# A nanobody against an AP2 domain-containing protein from Stenotrophomonas

A tryptophan, its broad indole ring offered from a β-strand, marks the site studied here on an AP2 domain-containing protein from Stenotrophomonas. The binder was a 116-residue nanobody, numbered sequentially rather than by an antibody scheme. All structures and outcomes below were computed, and none was measured in an assay.

Target sequence: MRRKLGEWEVWSSVENDGGPTYRTAIWVKHEGRGIIRAHYLQGFRHNQAEEATRFIEQQLNDVTGVSVDGTLRIR

Starting nanobody: QVQLQESGGGLVQAGGSLRLSCVASGRSFSGDMLVWFRQAPGKERKFVAAIEGKSTTYAESVKGRFTISRDNAKNTVHLQMNSLKPEDTAVYYCHSNDLPVNRDYWGKGTQVTVSS

This is the structural model for those sequences.
């Protein structure tokens, strides 16, 4: 799922980091400023990719904006 | 399974050029957003350049000097680095996002060292 917040594109991702669990991130992109950042949500472990996907998509829906340096604003 | 392997790093004199490659295996990357990041010692990993379809995005610090491109037939993304500076010294990482399923993959990195 990819959202537009002003000139920012914001999306979620799921990756396996070599262990038995998945980690999740929210990505932000501003093409004009040349910024791409990944915000990994630490402290959460998911044993299934589908669970991780549902989790991070819920977190993505709580993002209200992105600051000029790519920092997330969350409700 | 899916693997990314960077190559083309090395030691180069300031003002020189290098061409990095990242070869993917395990599936086609033609639909992915492909990104180069770099990490200098003691610093956080930073964005360098990205390509998605025909759209390219560059960090301000490399704009005009670096060019990202992809060769879908070889399942490869390249980073042409010209006018290299000592500040470009870092491990360069390839990253792939499988946008239909939102799965991410990282390569192991390739060292670039620019001497004055």
């Amino acid at each position: 799922m990819r959202r537009k917040l002003g000139e920012w594109e914001v999306w979620s991702s799921v990756e396996n980091d070599g262990g038995p669990t998945y980690r999740t991130a929210i990505w932000v992109k501003h093409e004009g400023r040349g910024i791409i950042r990944a915000h990994y949500l630490q402290g959460f472990r998911h044993n299934q990719a589908e669970e991780a996907t549902r989790f991070i998509e819920q977190q993505l829906n709580d993002v209200t904006g992105v600051s000029v340096d790519g920092t997330l604003r969350i409700r | 399974q899916v693997q990314l392997q960077e190559s083309g790093g090395g030691l180069v004199q300031a003002g020189g050029s290098l061409r990095l490659s990242c070869v993917a295996s395990g599936r086609s990357f033609s639909g992915d957003m492909l990104v180069w990041f770099r990490q200098a010692p003691g610093k956080e990993r930073k964005f360098v350049a990205a390509i998605e379809g025909k759209s390219t995005t560059y960090a301000e610090s490399v704009k005009g000097r670096f060019t990202i491109s992809r060769d879908n037939a070889k399942n490869t993304v390249h980073l042409q680095m010209n006018s290299l500076k000592p500040e470009d010294t870092a491990v360069y990482y390839c990253h792939s996002n499988d946008l239909p399923v939102n799965r991410d993959y990282w390569g192991k990195g390739t060292q670039v060292t620019v001497s004055s």

In the starting model, that tryptophan, target Trp11, lay against Met33 of the binder's CDR1. Framework residue Phe37 and CDR3 residue His95 rested on target Trp27, while framework Phe47 covered target Gly34, Ile35 and Ile36. In CDR2, Glu52 formed a salt bridge with target Arg2. Further along CDR3, Asn102 and Asp104 made backbone hydrogen bonds with target Val14, and framework Trp106 hydrogen-bonded to target Glu15 and Tyr40.

Each round introduced mutations into the best design so far and was compared with it.

## CDR3 near target Arg2 and Trp11

Round 1 introduced L99F in CDR3, and the variant came out ahead in the prediction. Leu99 had only grazed target Arg2 and Trp11, and Phe99 merely brushed Arg2, so its own contacts did not explain the gain. Elsewhere, binder Glu52 gained a salt bridge to target Lys29, Asn102 settled against target Ser13 and Asp104 against target Trp27, while Trp106 lost its bond to target Tyr40. The larger ring may have acted indirectly by changing how the binder sat. L99F was carried forward.

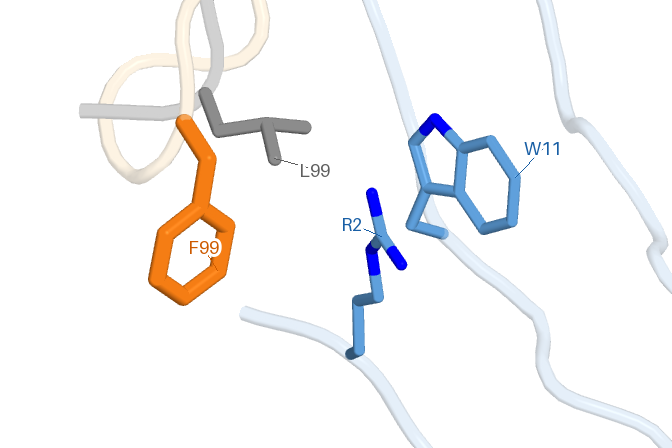
L99F near target Arg2 and Trp11, with the old side chain in gray, the new one in orange and target residues in blue. Dashes in these pictures mark polar contacts in a single prediction; some don't hold up in repeat predictions, and the text doesn't count them.

## CDR2 beside target Glu31

In round 2, T57L ranked far worse. Thr57 of CDR2 had rested against target Glu31, but with leucine there the complex could not be modelled with confidence. The mutation exchanged a small, hydroxyl-bearing side chain for a longer nonpolar one, though no reliable contacts were available to show why this mattered. Thr57 was retained.

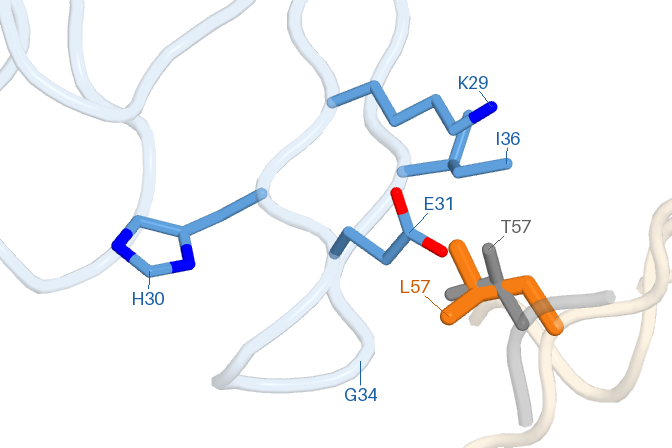
T57L with target Lys29, Glu31, Gly34 and Ile36.

Round 3 combined M33L+T57L and was far inferior by the score. Leu33 in CDR1 lay against target Trp11 as methionine had, and Leu57 reached beyond target Glu31 to Lys29, Gly34 and Ile36. These broader contacts did not account for the result, and showed that touching more of the target need not improve a design. Neither mutation was kept.

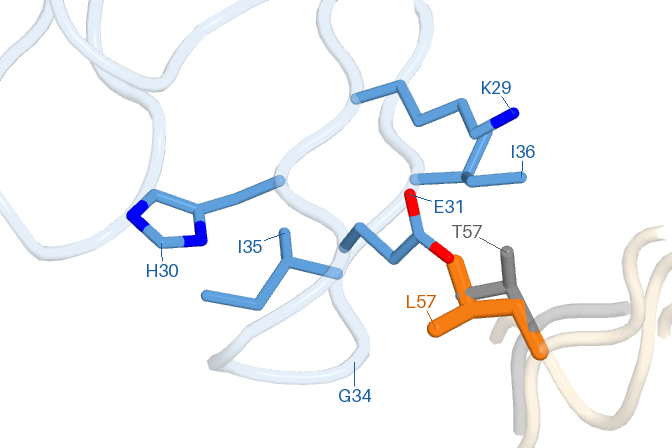
T57L from round 3, with target Lys29, Glu31, Gly34, Ile35 and Ile36.

Round 4, T57F+F99L, finished far behind in the prediction. It placed a rigid aromatic ring where Thr57 had met target Glu31 and restored the original leucine near target Arg2. No dependable binding arrangement emerged. Because the pair also undid the gain of round 1, the loss could not be assigned to Phe57 alone, and both mutations were discarded.

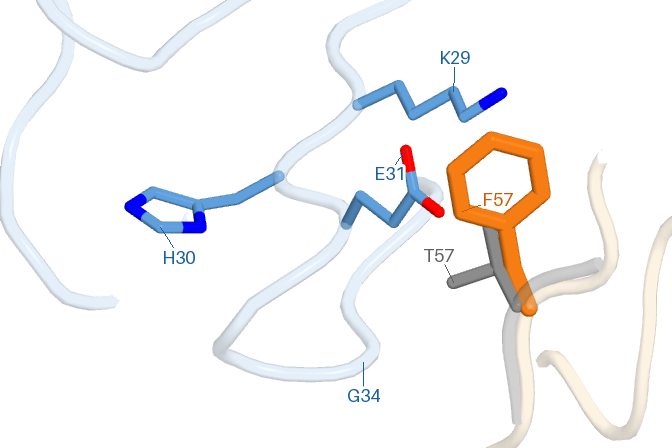
T57F near target Lys29, Glu31 and Gly34, with the variant laid onto the earlier design's pose.

## CDR3 along target Val14

Round 5 tested F99W+R103G, which ranked far worse. In CDR3, Phe99 had lightly touched target Arg2 and Arg103 had lain against target Val14, but the variant's placement was uncertain. Tryptophan added bulk at one position, while glycine removed a packing side chain and loosened the backbone at the other. Either could have disturbed the loop, and the pair was dropped.

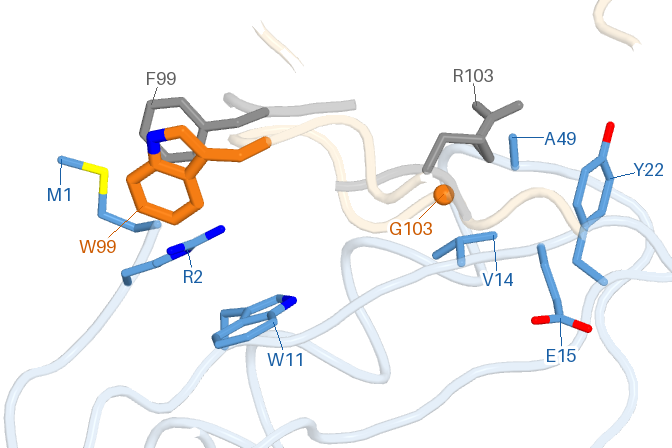
F99W+R103G near target Arg2, Trp11, Val14 and Tyr22, with the variant superimposed on the earlier design's pose.

F99L+R103K, in round 6, was far inferior by the score. Lysine preserved the positive charge and long aliphatic stem of the arginine that had met target Val14, yet the model gave no trustworthy interface. With Phe99 removed from beside target Arg2 at the same time, the effect of lysine remained unresolved. The best design so far was unchanged.

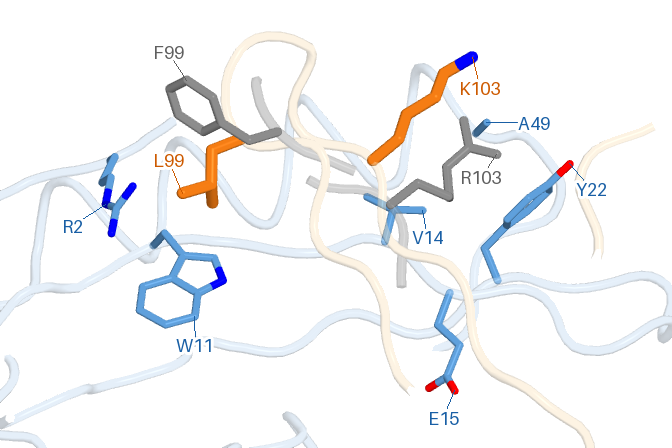
F99L+R103K with target Arg2, Trp11, Val14, Glu15 and Tyr22.

In round 7, T57E+R103Y came out far behind in the prediction. The earlier contacts, Thr57 with target Glu31 and Arg103 with target Val14, could not be followed into a reliable model. A glutamate beside Glu31 would be expected to repel it, so the result was not clear evidence against an aromatic ring at binder position 103. Neither mutation was adopted.

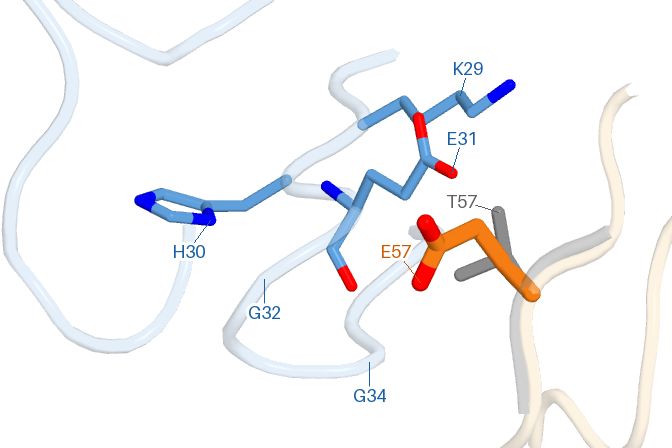
T57E near target Lys29, Glu31 and Gly34, with the variant laid onto the earlier design's pose.

Round 8 made the single mutation N102D, and the design ranked far worse. Asn102 of CDR3 had touched target Trp11 and Ser13, hydrogen-bonded to the backbone of target Ser12 and paired its own backbone with target Val14. The aspartate variant had no well-defined position on the target. Since the two side chains are nearly the same shape, the likely cause was a negative charge held close to the target strand. Asn102 stayed.

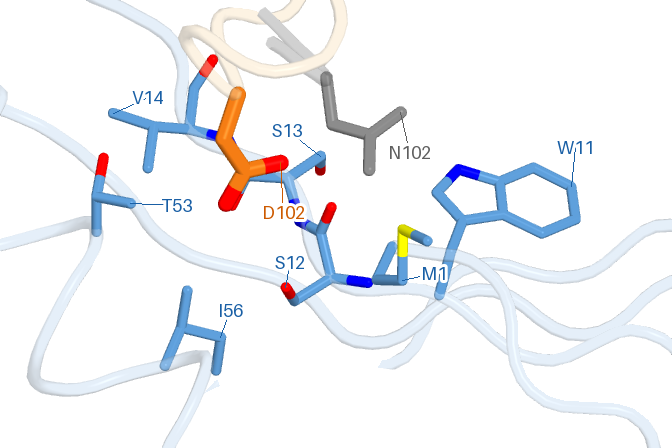
N102D near target Trp11, Ser12, Ser13 and Val14, with the variant overlaid on the earlier design's pose.

## CDR residues facing target Trp11 and Gly34

Round 9 paired M33F+Y58F and proved far inferior by the score. Met33 in CDR1 had rested on target Trp11, whereas Tyr58 in CDR2 had only skimmed target Gly34. The variant could not be placed reliably. A stiff ring may have fitted against Trp11 less well than flexible methionine, but the loss of the tyrosine hydroxyl was not tested separately. Both original residues were retained.

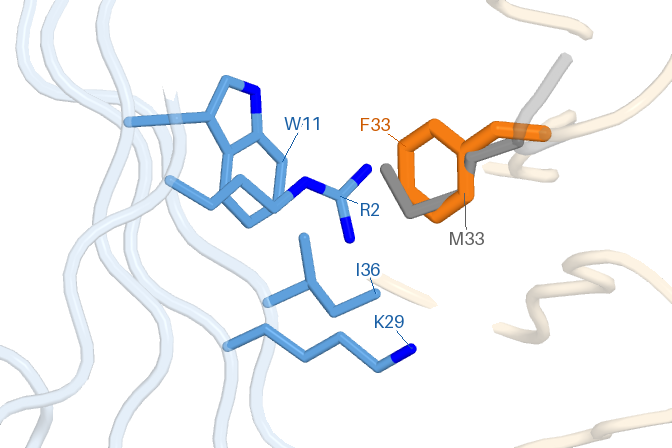
M33F near target Arg2, Trp11, Lys29 and Ile36, with the variant laid onto the earlier design's pose.

Y58W+A59F, in round 10, fell far behind in the prediction. Both CDR2 positions had made only glancing contact with target Gly34, and enlarging them produced no credible complex. Two bulky rings may have crowded this edge of the interface or altered the nanobody's local structure. The pair was not kept.

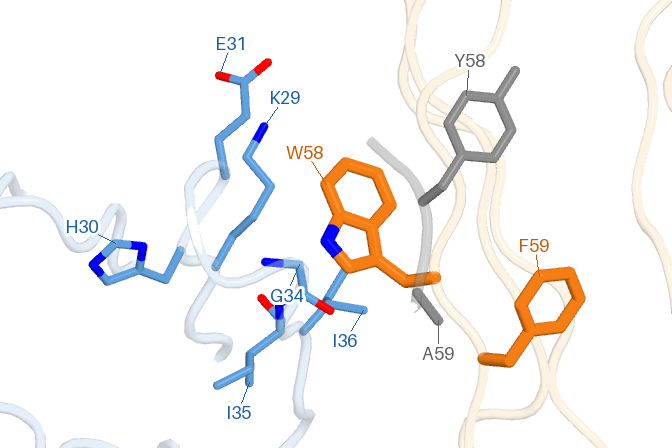
Y58W+A59F with target Glu31, Gly34, Ile35 and Ile36.

Round 11 introduced T57L+N97Q, which ranked better. In CDR3, Asn97 had hardly reached target Arg2, Trp11 and Ser13. Gln97, one methylene longer, lay against Trp11 and hydrogen-bonded to both Trp11 and Ser13. Leu57 extended threonine's contact with target Glu31 to Lys29, Gly34 and Ile36.

Binder Phe99 now also rested on target Trp11, and Asn102 gained hydrogen bonds to target Glu57 and the backbone of target Met1. Binder Glu52 lost its salt bridge to target Lys29 but escaped the like charge of target Glu9, and Ser55 lost a hydrogen bond to target Glu31.

T57L alone had ranked far worse, so adding N97Q reversed the outcome, plausibly by securing CDR3 against Trp11. N97Q was never tested alone, which left open whether leucine helped or was merely tolerated. Both were carried forward.

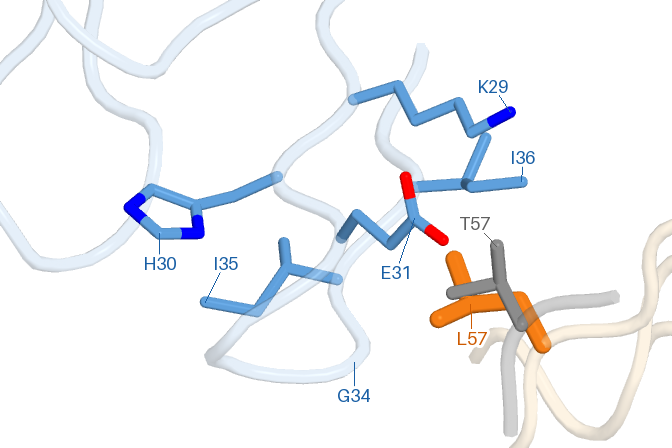
T57L from round 11, with target Lys29, Glu31, Gly34, Ile35 and Ile36.

## CDR3 and the target strand from Trp11 to Glu15

In round 12, F99L+N102D was far inferior by the score. Phe99 had been in contact with target Arg2 and Trp11, while Asn102 had hydrogen-bonded to target Met1, Ser13, Val14 and Glu57. The variant gave no reliable model. Aspartate cannot donate the side-chain hydrogen bonds of asparagine and would be expected to repel Glu57, although the smaller side chain at position 99 may also have contributed. Neither mutation was retained.

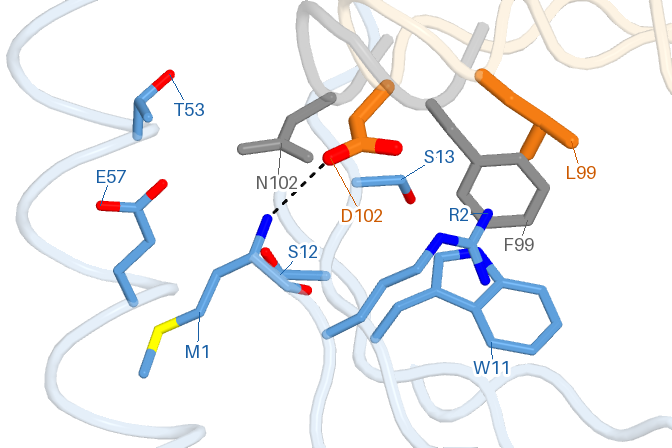
F99L+N102D with target Met1, Arg2, Trp11, Ser13 and Glu57.

Round 13, H95F+N102D, also ranked far worse. It replaced the CDR3 histidine resting on target Trp27 with a nonpolar ring and again put an acid near target Glu57. The binder's position became uncertain. Because N102D had been enough to cause a large loss in round 8, little could be concluded about Phe95, and the pair was set aside.

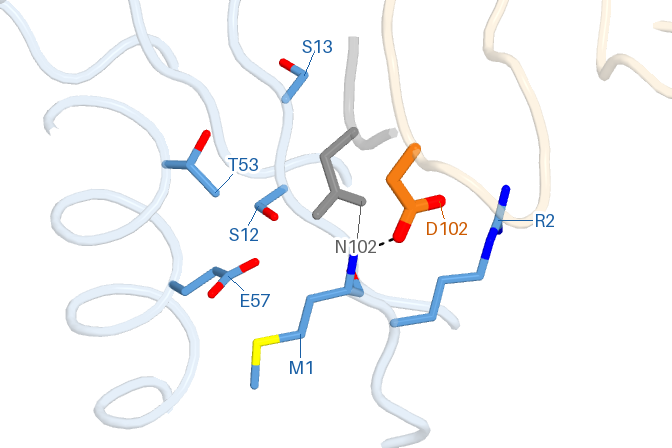
N102D from round 13, with target Met1, Ser12, Ser13 and Glu57.

R103F+D104S, in round 14, came out ahead in the prediction. Arg103 had touched only target Val14, whereas Phe103 covered Val14, Tyr22 and Ala49, a largely nonpolar patch suited to an aromatic ring. Asp104 had hydrogen-bonded to target Ser13, Val14, Asn16 and the Glu15 backbone, but had also pressed against that acidic glutamate. Ser104 kept the backbone pairing with Val14 and hydrogen-bonded to Glu15.

Binder Trp106 traded packing against target Glu15 for a hydrogen bond to it, while Gln97 lost its bond to target Ser13 and Tyr105 its contact with target Asn16. Wider nonpolar packing and relief of charge repulsion probably outweighed the lost bonds, though the two mutations were not separated. Both were carried forward.

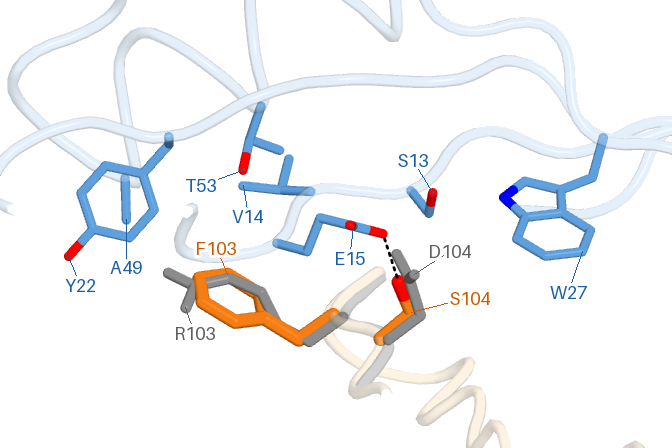
R103F+D104S with target Ser13, Val14, Glu15, Tyr22 and Ala49.

Round 15 tested N102G+S104A, which ranked about level with the best design so far. Gly102 gave up asparagine's bonds to target Met1 and Glu57, and Ala104 touched target Glu15 instead of hydrogen-bonding to it. Both kept their backbone bonds to target Val14. This suggested that the backbone pairing mattered more than these side-chain bonds, and that Asp102 had suffered from its charge rather than from the absence of an amide. The mutations were not adopted.

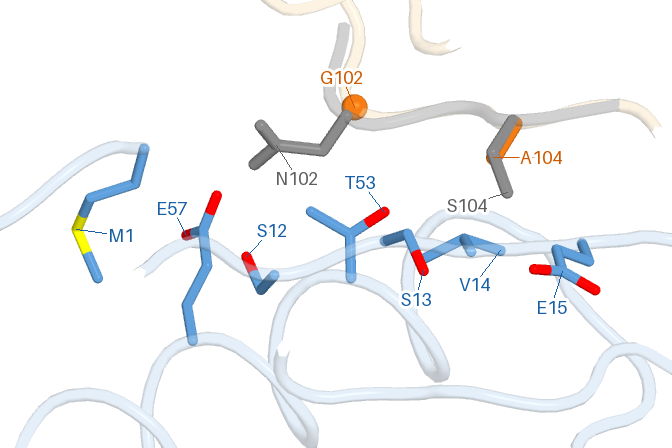
N102G+S104A with target Met1, Ser13, Val14, Glu15 and Glu57.

In round 16, S55Q+F103M was essentially equivalent by the score. Gln55 in CDR2, like serine, only brushed target Glu31. Met103 stayed on target Val14 but no longer reached Tyr22 or Ala49. Binder Asn102 exchanged its bonds to target Met1 and Glu57 for one to target Ser12. The tie suggested that a nonpolar side chain against Val14 could suffice without the ring's wider reach. Ser55 and Phe103 were retained.

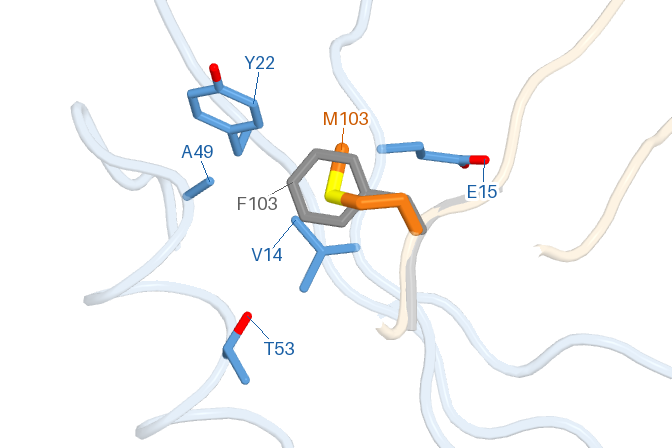
F103M with target Val14, Glu15, Tyr22 and Ala49.

## The complete interface

The best design overall came from round 14 and carried T57L+N97Q+L99F+R103F+D104S. It ranked far better than the starting nanobody, and its interface was predicted with confidence.

Final nanobody: QVQLQESGGGLVQAGGSLRLSCVASGRSFSGDMLVWFRQAPGKERKFVAAIEGKSTLYAESVKGRFTISRDNAKNTVHLQMNSLKPEDTAVYYCHSQDFPVNFSYWGKGTQVTVSS

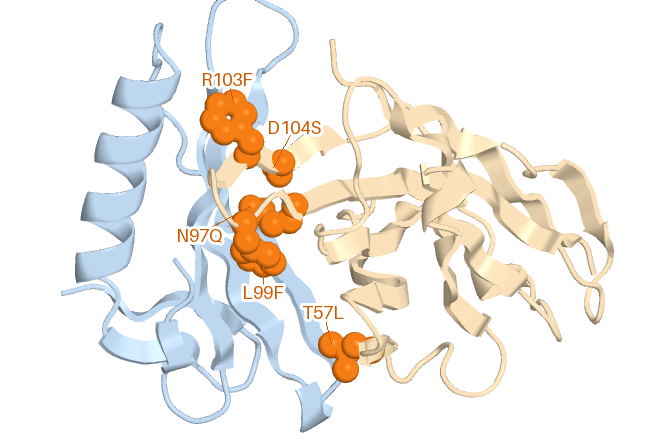
The final complex, with the target in pale blue, the binder in pale orange and side chains that differ from the start as orange spheres.

The predictions favored a binder that surrounded target Trp11, with methionine at position 33, a glutamine at 97 long enough to pack and hydrogen-bond, and phenylalanine at 99. They also favored backbone pairing of binder positions 102 and 104 with target Val14. Neutral side chains suited these positions, with Asn102 and Ser104 performing about as well as glycine and alanine together. Between them, position 103 was well served by nonpolar phenylalanine or methionine.

The remaining contacts came from binder Phe37, His95 and Trp106 on target Trp27, Phe47 on target Gly34 to Ile36, and the salt bridge from Glu52 to target Arg2. Trp106 also hydrogen-bonded to target Glu15 and Tyr40. Most of these binder positions were never varied. Leu57 was favored only in the company of Gln97.

The clearest thing to avoid, by the predictions, was aspartate at binder position 102. On weaker evidence from paired mutations, they also disfavored acids facing target Glu15 or Glu31, a return to leucine at 99, and larger aromatic rings at binder positions 33, 57, 58 and 59.